Designing a nanobody against a bacterial PIN domain-containing protein

Target, a bacterial PIN domain-containing protein: MKLLLDTHAFIWAVMDTAKLSPTAKFHLLKPGSDVYVSAVSLWEIAIKHALGKLDLKGVDPLELAGYATGKMGFKLLDLDAELAAGYESVPAKHPDPFDRMLIHQAVALGLHVVSADKRFPLYVEHGLKLIW

Starting nanobody, numbered sequentially rather than by an antibody scheme: QVQLVESGGGLVQAGGSLRLSCAASGRTSSILLIGWFRQAPGKERDIVAAIDWKDGSTYYADSVKGRFTISRDNAKNTVYLQMNSLKPEDTAVYYCNASYFDRRTNRISNSWGQGTQVTVSS

Predicted complex (target, then binder):
Amino acid sequence: MKLLLDTHAFIWAVMDTAKLSPTAKFHLLKPGSDVYVSAVSLWEIAIKHALGKLDLKGVDPLELAGYATGKMGFKLLDLDAELAAGYESVPAKHPDPFDRMLIHQAVALGLHVVSADKRFPLYVEHGLKLIW
Amino acid sequence: QVQLVESGGGLVQAGGSLRLSCAASGRTSSILLIGWFRQAPGKERDIVAAIDWKDGSTYYADSVKGRFTISRDNAKNTVYLQMNSLKPEDTAVYYCNASYFDRRTNRISNSWGQGTQVTVSS
């Protein structure tokens, strides 16, 4: 199964696994899962951390990515120009542009999104697959 | 660093029950999750059930919900799979898997048991 973490699930998977649902935790830890973290999430984290709106407990955003790829074995997912431009076609059901970009990326690449966000289910009719 | 031994497989009639055991040894304090997987001939290994080593939360595949129960005996470092209302479709080799933190590599790793055959006759 190919998984894409939303931004909060990513932070929790690396820093506080108790906040993950049992279903999410199981899918992240079992053998055979391919778990992705998007550059979009890292960009959002970097913005919020620089503004003082996100406490990473002394870890900077690049170190966080290093823990994800090292300890957890997560893969980093780039955002290419075609996907980035394709954002224009994403329905405006979620106000957060970072979350809308993650949704687009997941649908285009056939990934299951790991997210507790209550607005993500609005996109299931547009092909979004969710785990929580 | 973590070794697993399965037991309890065998031949059983449809509708019957079996209890599988998975005994963990070695660095068992590093275990995060233990799960049961099964592999039918010509198929890939599929998840059956899993239990979180620390908080005891459980996961079940849809095909076994209500029929199978996973549990842990902390004193024996052993995980059990109670399989009730068995069907011919449950026939497979059953494997135990541990996800654990490997301090040598500083990574999460997995160990597999050798498997135990379960055969459900009609």
């Amino acid at each position: 199964m190919k998984l894409l973490l939303d931004t909060h699930a990513f932070i929790w998977a690396v820093m506080d696994t108790a906040k993950l649902s049992p279903t999410a935790k199981f899918h992240l830890l079992k053998p055979g899962s391919d778990v992705y973290v998007s550059a979009v999430s890292l960009w959002e984290i970097a913005i919020k951390h620089a503004l003082g709106k996100l406490d990473l407990k002394g870890v900077d955003p690049l170190e966080l990515a290093g823990y994800a790829t090292g300890k957890m074995g997560f893969k980093l997912l780039d955002l290419d120009a075609e996907l980035a431009a394709g954002y224009e076609s994403v329905p405006a059901k979620h106000p957060d542009p970072f979350d809308r970009m993650l949704i687009h990326q997941a649908v285009a690449l056939g990934l299951h999104v790991v997210s507790a966000d209550k607005r993500f289910p609005l996109y299931v009719e547009h092909g979004l697959k969710l785990i929580w | 660093q973590v070794q697993l031994v399965e037991s309890g497989g065998g031949l059983v009639q449809a509708g019957g029950s079996l209890r599988l055991s998975c005994a963990a040894s070695g660095r068992t304090s590093s275990i995060l999750l233990i799960g049961w997987f099964r592999q039918a001939p010509g198929k890939e290994r599929d998840i059956v059930a899993a239990i979180d080593w620390k908080d005891g939360s459980t996961y079940y595949a849809d095909s076994v919900k209500g029929r199978f129960t996973i549990s842990r005996d902390n004193a024996k470092n052993t995980v059990y799979l109670q399989m009730n209302s068995l069907k011919p479709e449950d026939t497979a080799v059953y494997y135990c898997n541990a996800s654990y933190f490997d301090r040598r590599t500083n990574r999460i790793s997995n160990s597999w048991g050798q498997g135990t055959q379960v055969t459900v006759s009609s």

All structures and binding outcomes here are computed predictions, not measurements.

Does Ala50Leu + Tyr59Gln + Asn110Leu leave the binder predicted to bind better or worse than the starting design?

Result: Far worse. Originally, Ala50 and Tyr59 in the binder's CDR2 loop rest against target Phe26, and Asn110 in CDR3 touches target Pro31. The variant has no reliable pose, so no single change can be blamed. The starting design remains the running best.

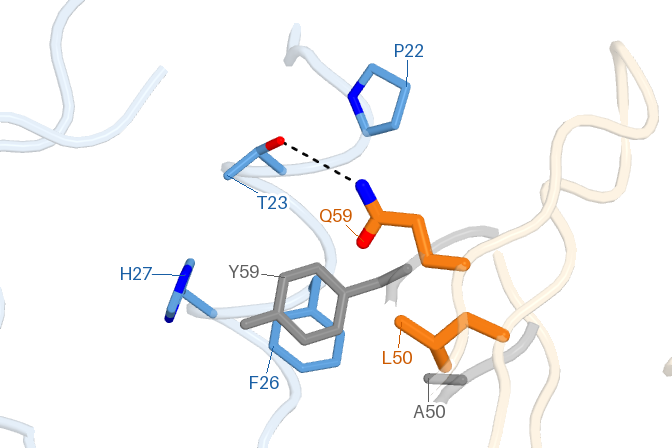
Tyr59Gln and Ala50Leu near target Pro22, Thr23, Phe26 and His27, with old side chains gray, new ones orange and target residues blue. Throughout, dashed lines are the polar contacts of just the one model drawn; some don't hold up in repeat predictions, and the text doesn't count them.

What is Tyr59Trp likely to do to binding?

Result: Likely nothing. Tryptophan keeps the contact with target Phe26 and also reaches Thr23. Either aromatic ring seems to serve, and Tyr59 stays.

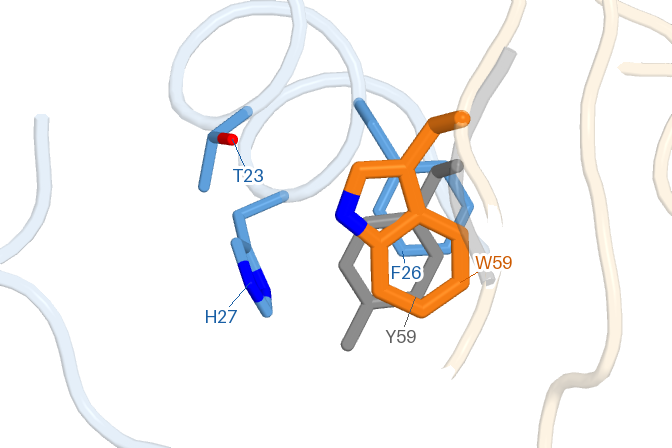
Tyr59Trp beside target Thr23, Phe26 and His27.

What is the expected effect of Ala50Ile + Tyr59Gln + Phe101Asp?

Result: Weaker binding is expected. Ile50 still meets target Phe26, but Gln59 leaves that ring and hydrogen-bonds to target Thr23. In CDR3, Asp101 replaces packing against target Lys71 with a salt bridge. Binder Phe37 shifts from target Pro31 to Phe26, and contacts with target Pro22 and Met72 disappear. The new polar bonds may not repay the lost packing, and the variant is dropped.

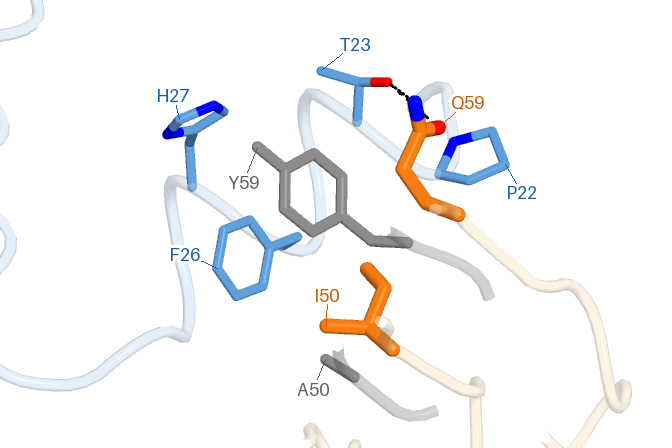
Tyr59Gln and Ala50Ile near target Pro22, Thr23, Phe26 and His27.

Is Asn110Lys predicted to bind better or worse than the running best?

Result: Worse. Asparagine touches target Pro31, whereas lysine yields no dependable pose. Repulsion from target Lys30 is conceivable, but there are no contacts to confirm it. Asn110 stays.

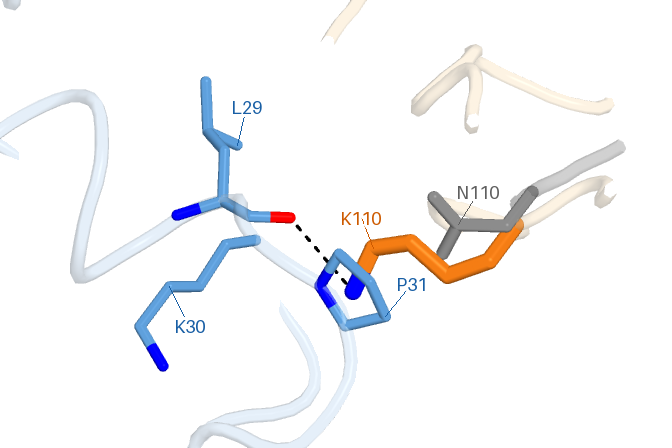
Asn110Lys near target Leu29, Lys30 and Pro31.

What is Asn110Asp likely to do to binding?

Result: Likely diminish it greatly. Again the complex cannot be modeled with confidence, and the change is discarded. Since both charges fare badly, the spot beside target Pro31 may favor an uncharged partner.

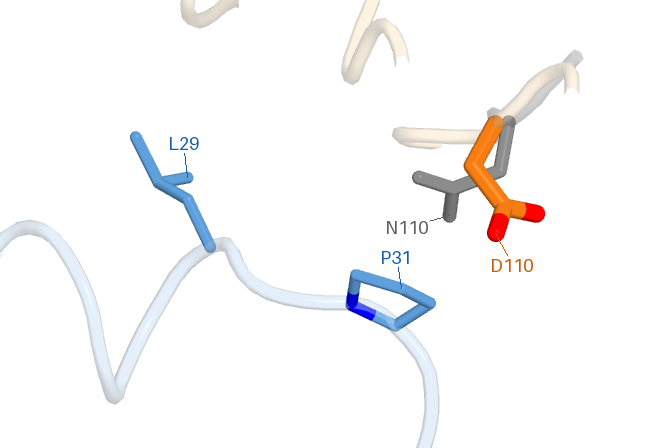
Asn110Asp near target Leu29 and Pro31.

What effect is expected from Asn110Tyr?

Result: Stronger binding is expected. Tyrosine keeps the contact with target Pro31 and extends it to Lys30. A broad aromatic ring can lie against both proline's ring and lysine's hydrocarbon stem, which plausibly explains the gain. This variant becomes the running best.

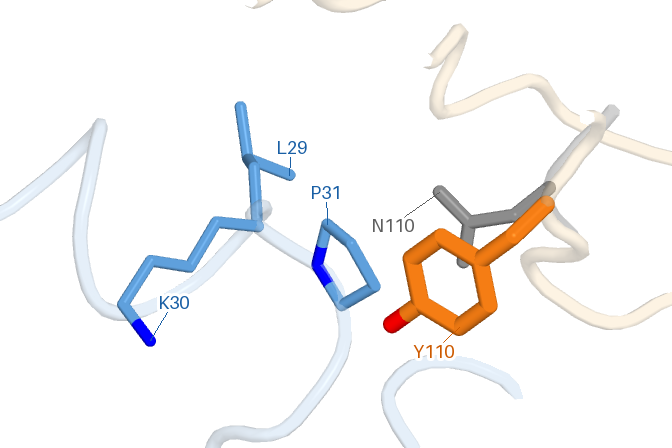
Asn110Tyr beside target Leu29, Lys30 and Pro31.

Does Leu33Ile + Ala50Met + Thr58Phe make predicted binding better or worse?

Result: Better. In CDR1, Ile33 covers target Phe26, Leu29 and Lys30, as leucine does in the running best. Met50 keeps alanine's contact with target Phe26, while Phe58 in CDR2 only grazes target Pro22 and Phe26. Binder Phe37 gains target Lys30 and binder Ser57 hydrogen-bonds to target Lys25, although binder Leu32 and Ile47 lose their packing. The nonpolar surfaces may fit more snugly, but the credit cannot be divided. All three changes join Tyr110 in the running best.

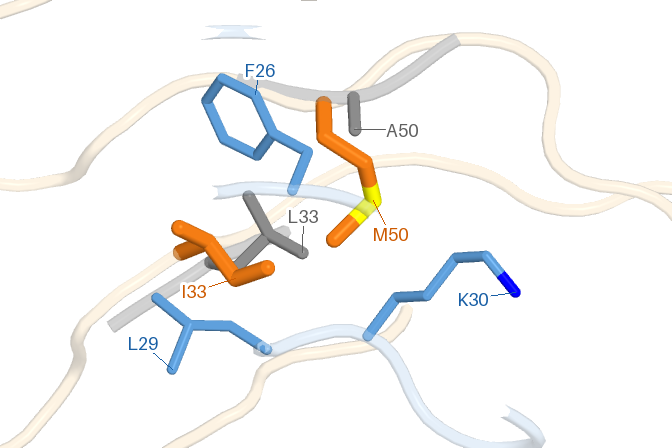
Leu33Ile and Ala50Met beside target Phe26, Leu29 and Lys30.

What is Asp52Trp likely to do to binding?

Result: Likely weaken it sharply. Asp52 in CDR2 forms a salt bridge with target Lys25. Tryptophan spreads over target Lys25, Phe26 and Leu29 but cannot pair with the charge. Binder Ser57 loses its hydrogen bond, and contacts around target Lys30 rearrange. Extra packing seems a poor substitute for this polar network, so Asp52 stays.

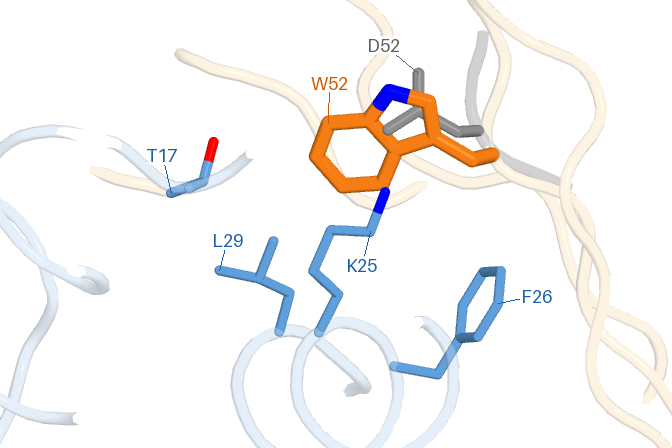
Asp52Trp near target Thr17, Lys25, Phe26 and Leu29.

What is the expected effect of Ile33Gln + Met50Ala + Tyr110Asp?

Result: Much weaker binding is expected. Gln33 keeps target Phe26 and Leu29 but loses Lys30, and Ala50 still touches target Phe26. Asp110 merely brushes target Pro31, and binder Ser57 no longer bonds to target Lys25. Stripping nonpolar cover from target Lys30 and Pro31 is a plausible cause. None of the changes is kept.

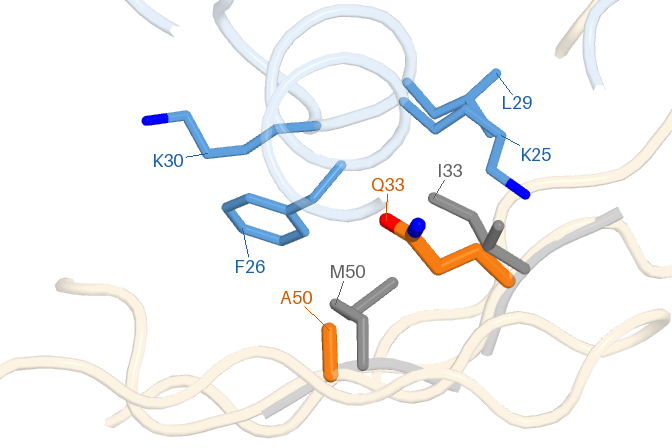
Ile33Gln and Met50Ala near target Lys25, Phe26, Leu29 and Lys30.

Is Tyr110Asp alone predicted to bind better or worse than the running best?

Result: Far worse. The binder adopts a different pose, with Asp110 against target Pro22 instead of Lys30 and Pro31. This change alone is enough for a large predicted loss, suggesting that the tyrosine helps hold the binder in place. Tyr110 stays.

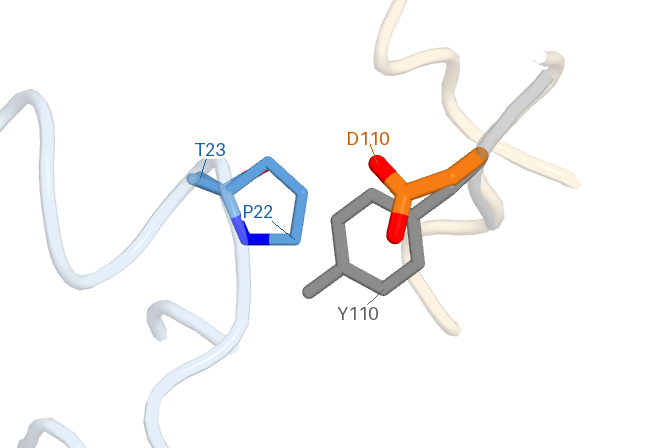
Tyr110Asp near target Pro22 and Thr23, with the old binder laid onto the new pose.

What is Asn106Glu likely to do to binding?

Result: Likely nothing. Asn106 in CDR3 only skims target Gly70 and Lys71. Glutamate also skims that lysine, without a salt bridge, so the position is probably too peripheral to matter. The running best is unchanged.

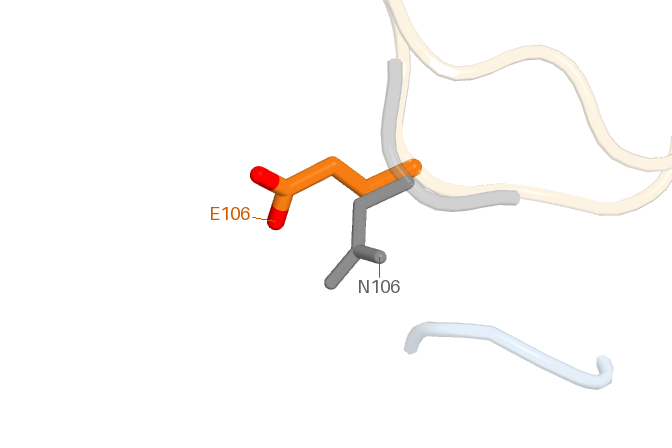
Asn106Glu, with no target residue close enough to be drawn.

What effect is expected from Asp55Asn + Ile108Val + Tyr110Ser?

Result: Weaker binding is expected. In CDR2, neutral Asn55 gives up the salt bridge to target Lys25, and binder Ser57 loses its bond there too. In CDR3, Val108 keeps the backbone hydrogen bond with target Lys71 but no longer reaches Met72. Ser110 hardly meets target Pro31. Each loss could contribute, and the variant is set aside.

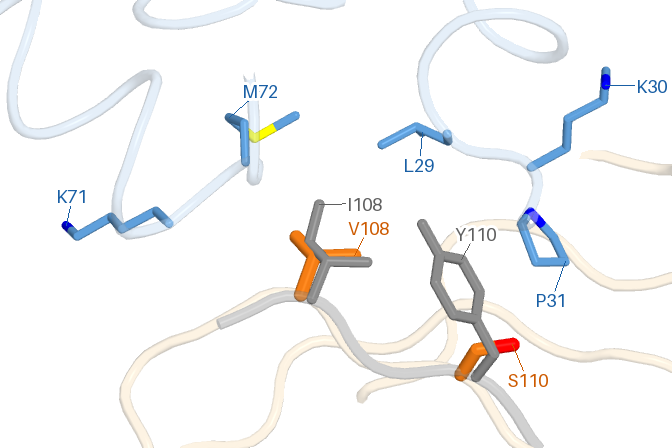
Ile108Val and Tyr110Ser near target Leu29, Lys30, Pro31, Lys71 and Met72.

Does Ser99Gly + Arg107Thr + Ile108Val make predicted binding better or worse?

Result: Far worse. All three sit in CDR3. Glycine lacks the hydroxyl that bonds Ser99 to the backbone of target Leu29, although binder Tyr110 now bonds there. Thr107, like arginine, makes only glancing contact. Val108 loses both target Met72 and the backbone bond with Lys71. Valine keeps that bond in the previous variant, so the combination may unsettle the loop. It is not adopted.

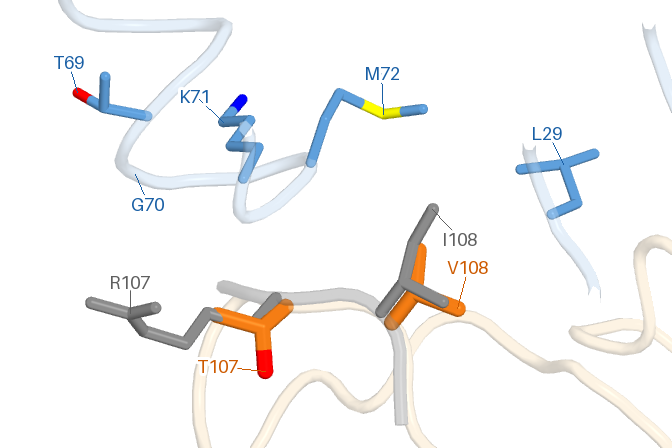
Arg107Thr and Ile108Val near target Leu29, Thr69, Gly70, Lys71 and Met72.

What is Asp52Glu likely to do to binding?

Result: Likely diminish it. Glutamate keeps the salt bridge with target Lys25 and touches Phe26, but binder Asp55 and Ser57 both lose their bonds to the lysine. The extra carbon apparently upsets the shared geometry, so length seems to matter as well as charge. Asp52 stays.

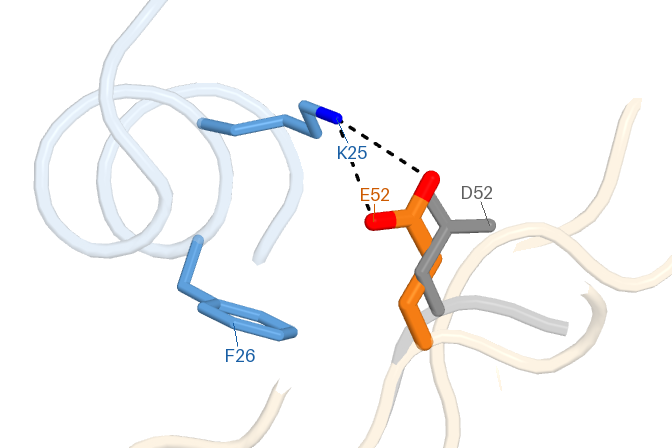
Asp52Glu beside target Lys25 and Phe26.

What is the expected effect of Arg107Trp?

Result: Much weaker binding is expected. Where arginine lightly touches target Thr69 to Lys71, tryptophan presses against Gly70 through Gly73. However, binder Phe101 loses target Lys71, while binder Asp52 loses its packing on target Lys25 and Ser57 its hydrogen bond. The bulky ring may nudge the binder out of position. Arg107 stays.

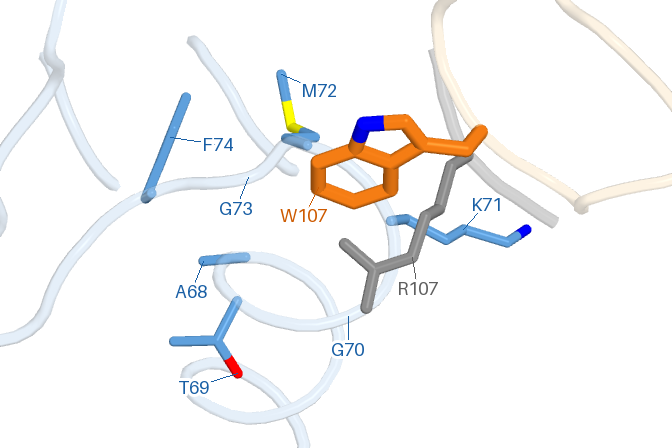
Arg107Trp beside the target stretch from Ala68 to Phe74.

Is Ile33Met + Met50Ala + Tyr110Asp predicted to bind better or worse than the running best?

Result: Far worse. The original residues cover target Phe26, Leu29, Lys30 and Pro31, but no trustworthy pose emerges for their replacements. Tyr110Asp alone gives a large predicted loss, so little can be learned about the other two changes. The variant is dropped.

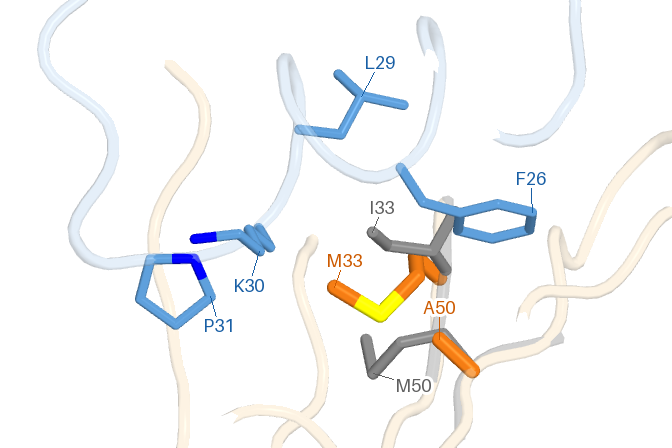
Ile33Met and Met50Ala near target Phe26, Leu29, Lys30 and Pro31, with the variant laid onto the earlier design's pose.

What is Ile33Leu + Asp52Asn + Tyr59Leu likely to do to binding?

Result: Likely reduce it greatly. Leu33 touches the same target residues as isoleucine. Asn52 trades the salt bridge with target Lys25 for contact with Phe26, and Leu59 keeps target Phe26 but loses Thr23. Binder Phe37, Ser57 and Ile108 also lose contacts. The missing aspartate is a reasonable suspect, given the other changes at that position, though it is not isolated here. The running best stands.

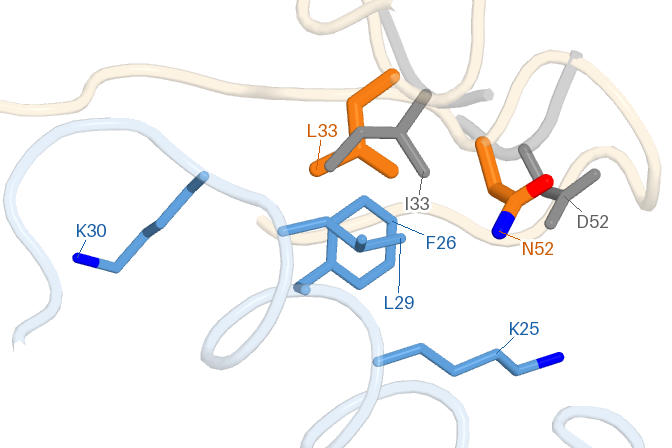
Ile33Leu and Asp52Asn near target Lys25, Phe26, Leu29 and Lys30.

The best design overall carries Leu33Ile + Ala50Met + Thr58Phe + Asn110Tyr. It has a confidently modeled interface and is predicted to bind far better than the starting nanobody.

Final sequence: QVQLVESGGGLVQAGGSLRLSCAASGRTSSILIIGWFRQAPGKERDIVAMIDWKDGSFYYADSVKGRFTISRDNAKNTVYLQMNSLKPEDTAVYYCNASYFDRRTNRISYSWGQGTQVTVSS

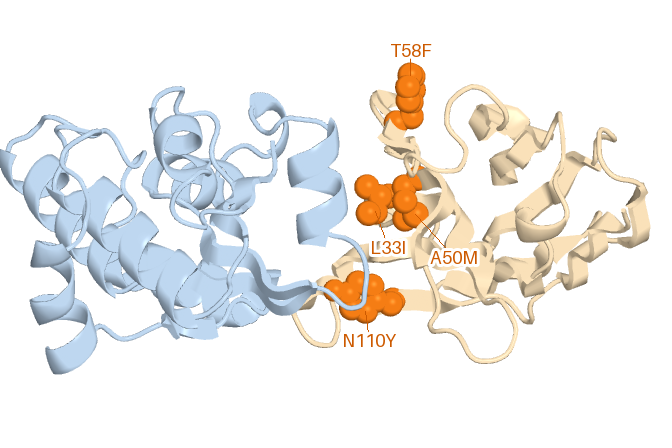
The whole final complex, with the target pale blue, the binder pale orange and side chains that differ from the start as orange spheres.

The predictions favor nonpolar cover for the target's helical Phe26 and Leu29 and the adjoining loop residues Lys30 and Pro31. On the binder, this means an aromatic ring at 110, the clearest single gain, supported by Phe37 and Trp112 in the framework. It also means aliphatic side chains at 33 and 50, with Ile33 and Met50 favored only as a group with Phe58, and tyrosine or tryptophan at 59.

For target Lys25, the predictions favor a short acid at binder position 52, accompanied by Asp55 and Ser57. In CDR3, they favor keeping Ser99 bonded to the backbone of target Leu29, Phe101 against target Lys71, and Ile108 bonded to that lysine's backbone and packed against Met72, though these binder residues are changed only in combinations.

They argue against a charge at binder position 110, a longer or uncharged residue at 52, and tryptophan at 107. On this target, added contact tends not to pay when it disturbs the bonds around Lys25.